# Shaping a minibinder against a TfoX domain

The target is a TfoX N-terminal domain-containing protein from Hyphomicrobiales: MLSQGELDDLFCAFGPVRTRPMFGGGGLYADGLMFAIDVDDCIFLKADSSLAEELERRGCRRFAYLARGREVKLNFWSVPEDALDAPEEMARLAHAALAYARSVAEQKARSGKARSSRPHKPPR

The starting binder has 63 residues and three helices: MSYYERLAREEIRRLGLSKRRGLREEVLREVRENEEILRSMSREEVIGVIDMVIDRREAAEAQ

Backbone model:
Amino acid sequence: MLSQGELDDLFCAFGPVRTRPMFGGGGLYADGLMFAIDVDDCIFLKADSSLAEELERRGCRRFAYLARGREVKLNFWSVPEDALDAPEEMARLAHAALAYARSVAEQKARSGKARSSRPHKPPR
Amino acid sequence: MSYYERLAREEIRRLGLSKRRGLREEVLREVRENEEILRSMSREEVIGVIDMVIDRREAAEAQ
């Protein structure tokens, strides 16, 4: 997992990034939202279809793991290598990922799974 | 028990690993400690992460 200093360098044009350990790697947070993951020192960005298409065209890979004959795919795509040395490009990609993370969180809240009100029996 | 812990227990049972108590407890702990991350994912993504955690822990115990 990348150190806080390494993350600060990579995301210096984006803004502060907080990490939380997860599943042998790390979740990367901005504005309280997980926008990326760090698995084996490789950063994967949370990507909607538009960002995923861009990253795919740039030769990036979607996170995939083969577990017990089942392929596990997540909507996270690796950062292009040229962004690792380009803070403004990294910031552009990170902002796109954060925007998607925000939209996912908002969609989850609207599905009625959020604890905005107490569930109870319907009136009859 | 949280929704994510329930998903993990169901997945452990589906994979036939219910008798592996040490494995089960480690997987449930990882899920419980990382629920904030899982809340940002779809149900399919959550199940996928649970499967990855199970596989990683099973490989470690075989060591």

Binder helices 2 and 3 gather around F23, in a target loop. Helix 3 also lies against the target's F63, Y65 and L74, while acidic binder residues pair with the target's R20, R68 and R70.

All structures and outcomes here are computed rather than measured, and real binding may differ. Each mutant is compared with the reference, the best design up to that point.

## Helix 2 and the charged rim

Problem: Binder L38 rests on target F23. What follows from L to W at position 38?

Solution: Predicted binding is essentially unchanged, and the reference stays. W38 still meets F23 and has a backbone hydrogen bond to target K108, but binder E45 loses its packing against target L74. These changes may offset each other.

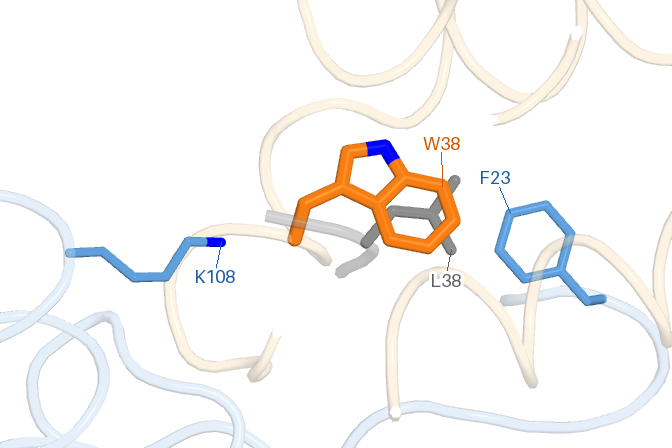
L to W at position 38, with the old side chain gray, the new one orange, and target F23 and K108 blue. In every panel, a dashed line is a polar contact in that particular model; some don't hold up in repeat predictions, and the text doesn't count them.

Problem: Binder V31 grazes target F23, and binder E58 forms a salt bridge with target R68. How do V to L at position 31 and E to D at position 58 fare?

Solution: The mutant scores about level with the reference and is set aside. L31 packs against F23, D58 preserves the bridge, and binder R56 meets target G24, without evident benefit.

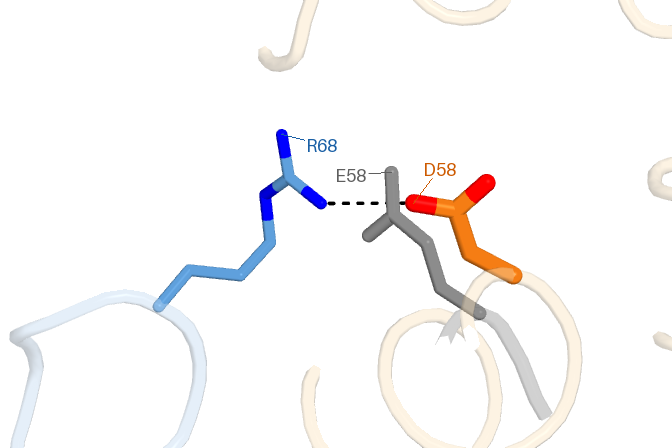
E to D at position 58, beside target R68.

Problem: Binder E11, on helix 1, forms a salt bridge with target R70. What does E to A at position 11 do?

Solution: It is computed to be favorable, and this mutant becomes the reference. A11 has no lasting target contact, so the contacts do not explain the gain. Alanine's preference for helices may contribute.

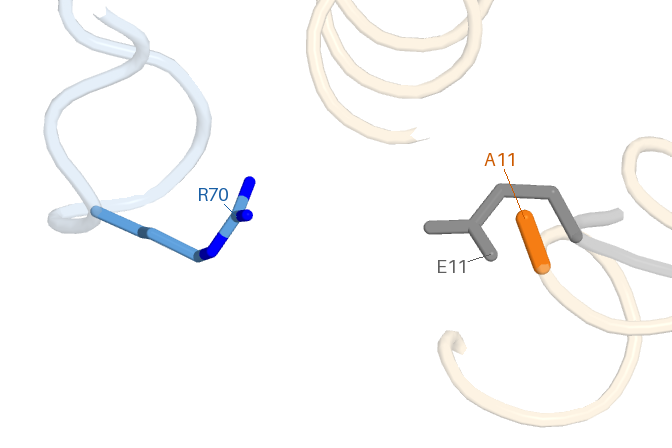
E to A at position 11, with target R70.

## The middle of helix 3

Problem: Binder D51 pairs with target R70, while binder M52 lies against target F63 and Y65. What happens with D to E at position 51 and M to D at position 52?

Solution: Predicted binding is greatly reduced, and the reference stands. The binder can no longer be placed reliably. Burying a charge against aromatic rings is a plausible cause, though the two mutations are not separated.

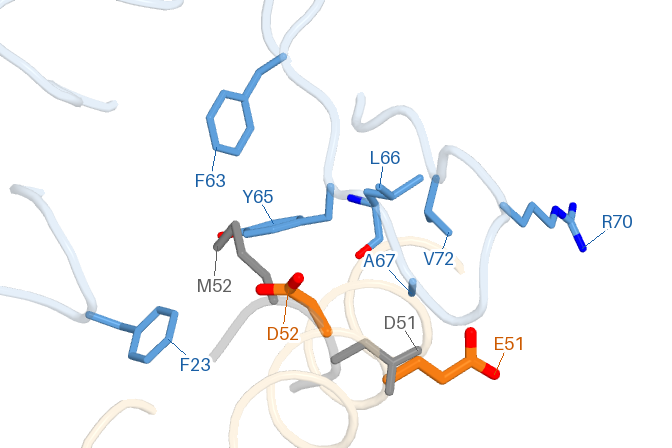
D to E at position 51 and M to D at position 52, near target F63, Y65 and R70.

Problem: Binder I47 has no persistent target contact, and M52 sits on those same rings. What about I to L at position 47 with M to E at position 52?

Solution: This mutant scores far below the reference and is dropped. Its placement is also uncertain. Both mutants acidify position 52, suggesting that the aromatic patch cannot repay the cost of stripping water from a carboxylate.

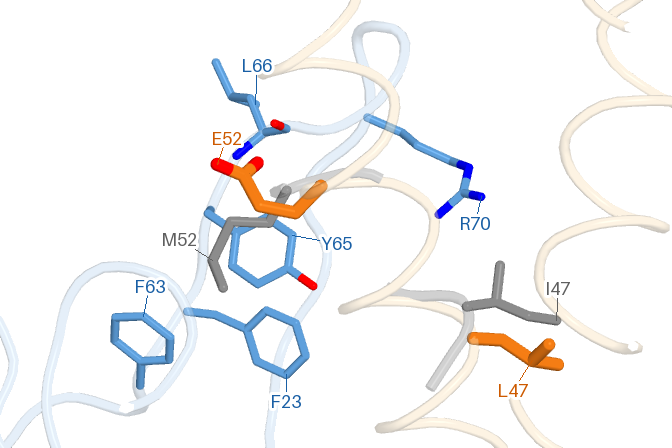
I to L at position 47 and M to E at position 52, with target F23, F63 and Y65.

Problem: Binder G48 lightly brushes target R70 and V72. How does G to K at position 48 compare?

Solution: It is a poorer predicted binder and is not kept. No dependable arrangement emerges, but a long, positive side chain could be repelled by R70.

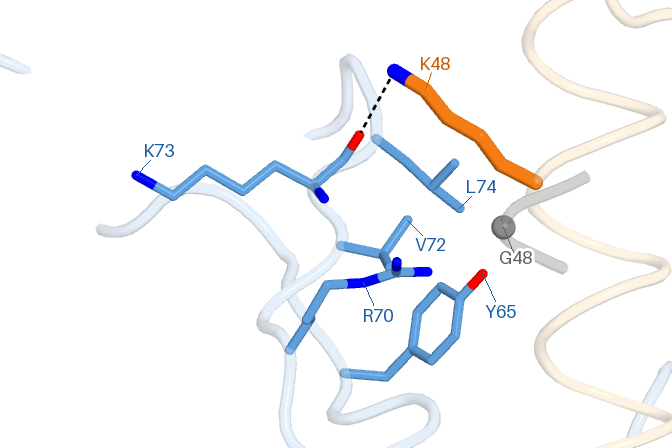
G to K at position 48, near target R70, V72 and L74.

## The connecting loop and its flanking helices

Problem: Binder R39 makes a backbone hydrogen bond to target K108, and binder M41, in the loop, skims target M34 and K108. What comes of R to E at position 39 with M to F at position 41?

Solution: The pair is predicted to stabilize the complex, and both join the reference. E39 retains the backbone bond. F41 nestles against target M22, M34 and F76, with a backbone bond to K108. Binder S40 replaces I37 against target M34, and binder M52 reaches target V72. The ring probably fills a hydrophobic hollow, though E39 may also suit the positive surroundings.

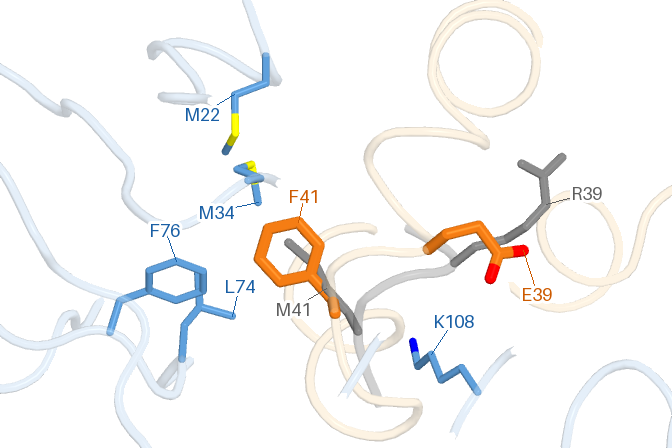
R to E at position 39 and M to F at position 41, with target M22, M34, F76 and K108.

Problem: Binder F41 occupies that hollow, while binder E45 touches target L74 and N75 and hydrogen bonds to the latter's backbone. Where do F to Y at position 41 and E to H at position 45 lead?

Solution: They are computed to be strongly unfavorable, so neither is retained. The mutant has no trustworthy placement. Tyrosine may bury an unsatisfied hydroxyl, or histidine may disrupt the bond to N75.

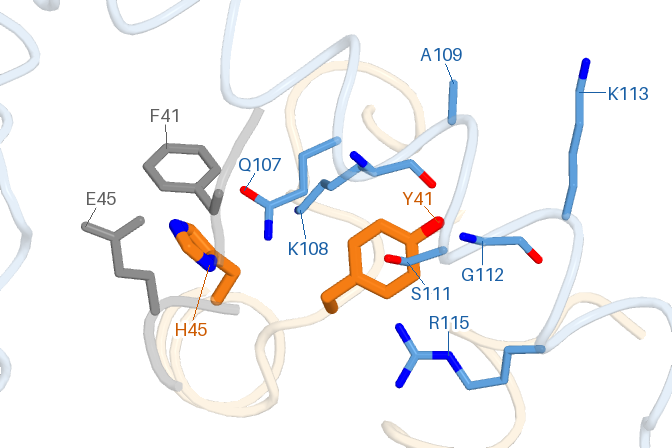
F to Y at position 41 and E to H at position 45, overlaid on the reference's pose, with target K108, S111 and R115.

Problem: Binder N34 touches target F23. Binder D55 packs against target Y65 and A67, hydrogen bonding to Y65 and the backbone of target R68. What results from N to V at position 34 with D to A at position 55?

Solution: Predicted binding falls sharply, and the reference holds. With the binder's position unresolved, the cause is uncertain. Alanine cannot make aspartate's side-chain hydrogen bonds, but branched valine might also fit poorly in helix 2.

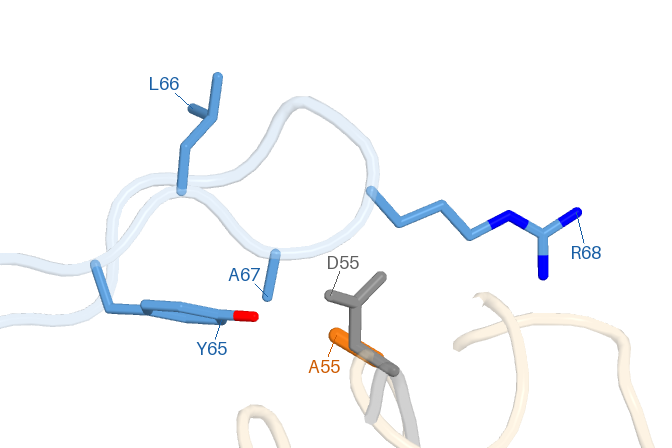
D to A at position 55, beside target Y65, A67 and R68.

Problem: Binder S40 touches target M34 and has a backbone hydrogen bond to target K46, while binder R56 rests on target G24. How do S to D at position 40 and R to M at position 56 perform?

Solution: The mutant scores below the reference and is discarded. D40 keeps serine's contacts and M56 meets target Y65, but binder F41 loses its backbone bond to target K108. A charge beside M34 may unsettle the binder's loop.

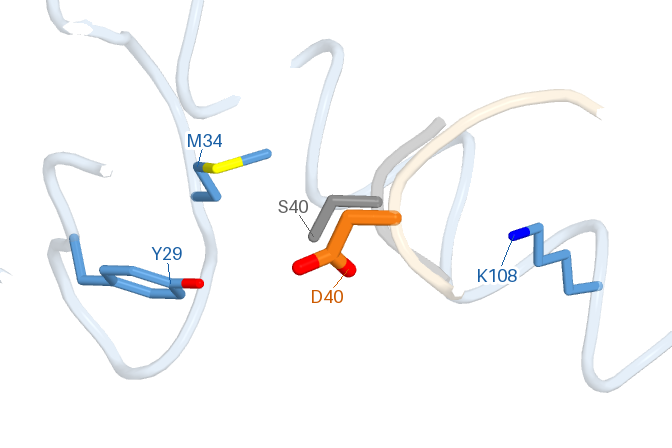
S to D at position 40, with target Y29, M34 and K108.

Problem: Binder E39 bonds through its backbone to target K108, and binder R56 contacts target G24. What is the effect of E to K at position 39 with R to E at position 56?

Solution: The pair is predicted to destabilize the complex and is left behind. K39 keeps the backbone bond, but E56 only grazes target F23, G24 and Y65. Binder E36 loses its salt bridge to target R20, and binder D55 its bond to target R68. Lysine near K108 and glutamate near aromatic rings could each be costly.

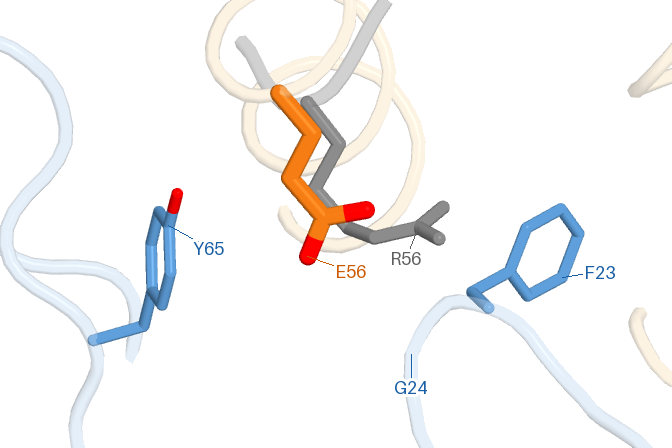
R to E at position 56, with target F23, G24 and Y65.

## Along helix 3 and its neighbors

Problem: Binder G48 just reaches target V72, and binder R56 lies on target G24. What if G to E at position 48 accompanies R to E at position 56?

Solution: Predicted binding is reduced, and the reference remains. Yet E48 bridges to target R70 and packs against V72, E56 meets target Y65, and binder E39 and E45 gain bridges to target K108 and K46. The contacts do not explain the loss, although E56 is common to this mutant and the previous one.

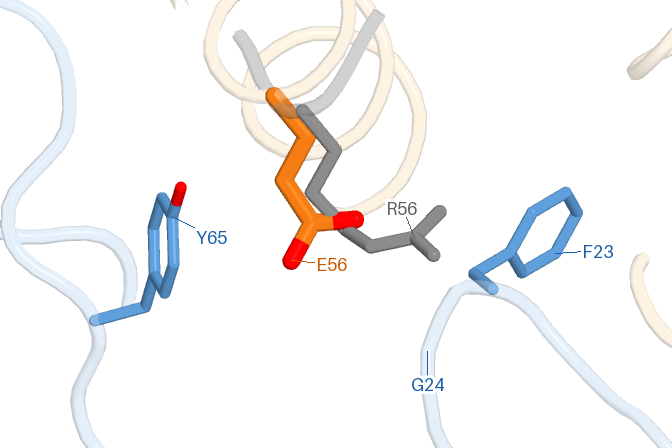
R to E at position 56, beside target F23, G24 and Y65.

Problem: Binder E45 contacts target L74 and N75, bonding to the N75 backbone, and binder R56 touches target G24. How do E to D at position 45 and R to M at position 56 turn out?

Solution: This is a far better predicted binder, and it becomes the reference. D45 keeps those contacts and adds a hydrogen bond to N75, as does binder E44. M56 spreads across target F23, G24 and Y65. The shorter acid may align better while methionine extends the nonpolar surface. Neither earns sole credit, and M56 also appears in the unfavorable mutant with D40.

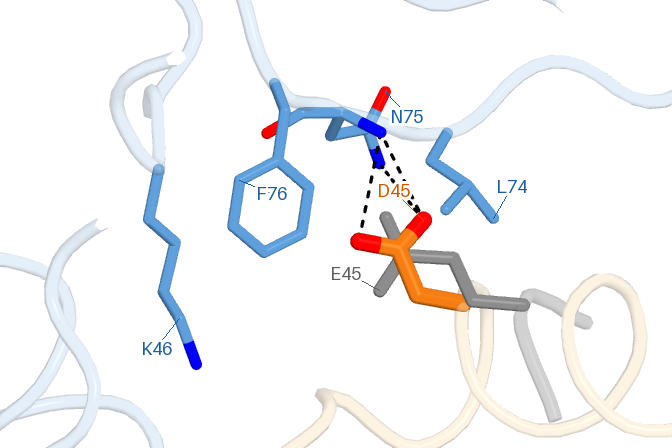
E to D at position 45, with target K46, L74, N75 and F76.

Problem: Binder S40 now hydrogen bonds to target Y29 as well as contacting M34 and K46, while binder D51 scarcely meets target R70 and V72. What do S to Q at position 40 and D to V at position 51 bring?

Solution: The mutant scores about the same and is not adopted. Q40 packs against Y29 and M34 and bonds to the M34 backbone, while V51 leans on V72. Trading one hydrogen bond for another may yield little.

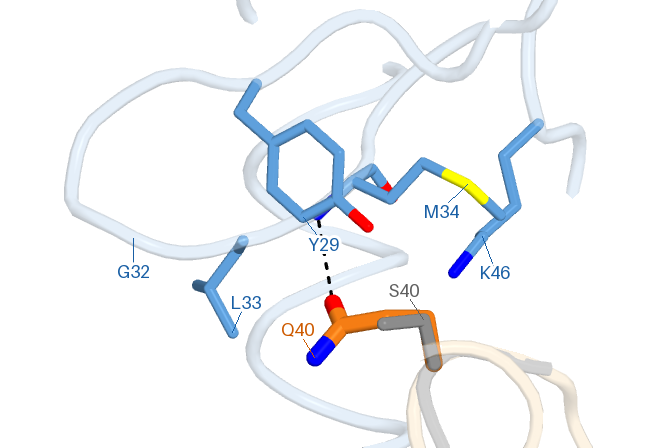
S to Q at position 40, with target Y29, M34 and K46.

Problem: Binder N34 and V53 both press on target F23. What follows N to D at position 34 with V to I at position 53?

Solution: The pair is computed to be roughly neutral, leaving the reference in place. I53 maintains the packing, while D34 makes only faint contact. Isoleucine seems a reasonable substitute for the similarly branched valine.

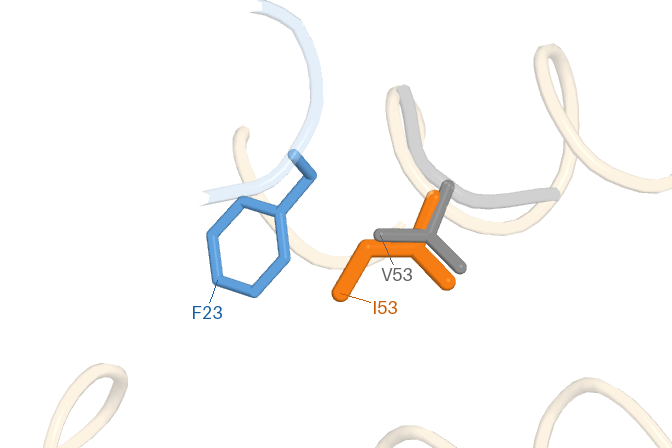
V to I at position 53, against target F23.

Problem: Binder E44 hydrogen bonds to target N75. How does E to S at position 44 fare?

Solution: Predicted binding is about unchanged, and E44 stays. S44 hardly reaches N75, and binder D45 loses its added bond there too. These particular hydrogen bonds therefore seem unlikely to explain the earlier large gain.

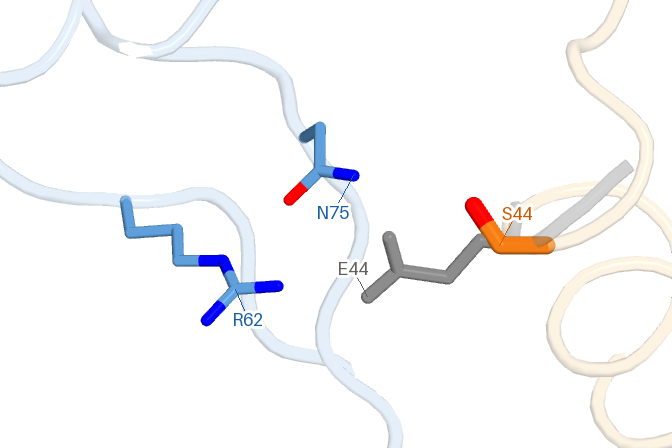
E to S at position 44, with target R62 and N75.

Problem: Binder D55 engages target Y65, A67 and R68, while binder A59 has no stable contact. What happens with D to L at position 55 and A to E at position 59?

Solution: The mutant scores alongside the reference, which is kept. L55 packs against target Y65 and R70, E59 brushes A67, and binder L15 gains a backbone bond to R70. Nonpolar packing may compensate for aspartate's lost hydrogen bonds.

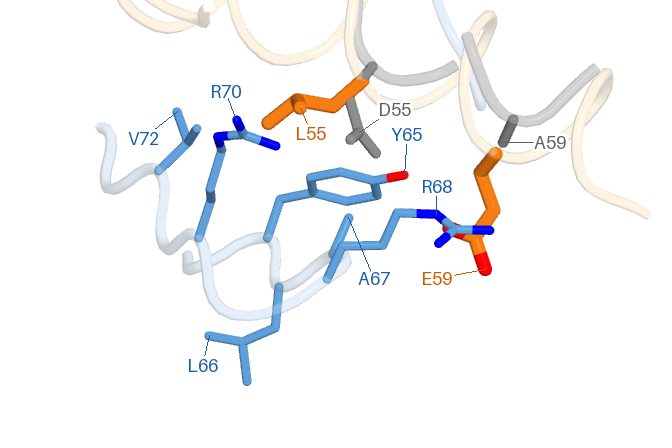
D to L at position 55 and A to E at position 59, near target Y65, A67 and R70.

## The whole interface

The best design overall is: MSYYERLAREAIRRLGLSKRRGLREEVLREVRENEEILESFSREDVIGVIDMVIDMREAAEAQ

It carries A11, E39, F41, D45 and M56, scores far above the starting binder, and has a confidently predicted interface.

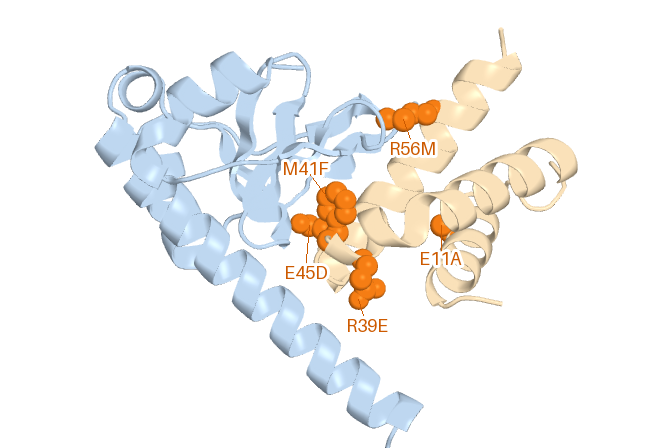
The final complex, with the target pale blue, the binder pale orange, and side chains that differ from the start as orange spheres.

The predictions favor a hydrophobic center. Binder L38, V49, V53 and M56 surround target F23, binder M52 covers target F63, Y65 and V72, and binder F41 sits against target M22, M34 and F76. Positions 38 and 53 tolerate larger nonpolar side chains.

Around that center, they favor a short acid at binder position 45, near target N75, in combination with M56. Binder E36 and E58 pair with target R20 and R68. Position 40 accepts neutral serine or glutamine, position 55 can engage target Y65 through aspartate or leucine, and position 11 does better with alanine than with a salt-bridging glutamate.

They argue against acids at binder positions 52 and 56 and lysine at 48. The combinations of Y41 with H45, V34 with A55, and D40 with M56 are also unfavorable, although individual blame is uncertain. Above all, the predictions favor keeping this target's aromatic surfaces covered by nonpolar side chains, and extra salt bridges do not by themselves improve predicted binding.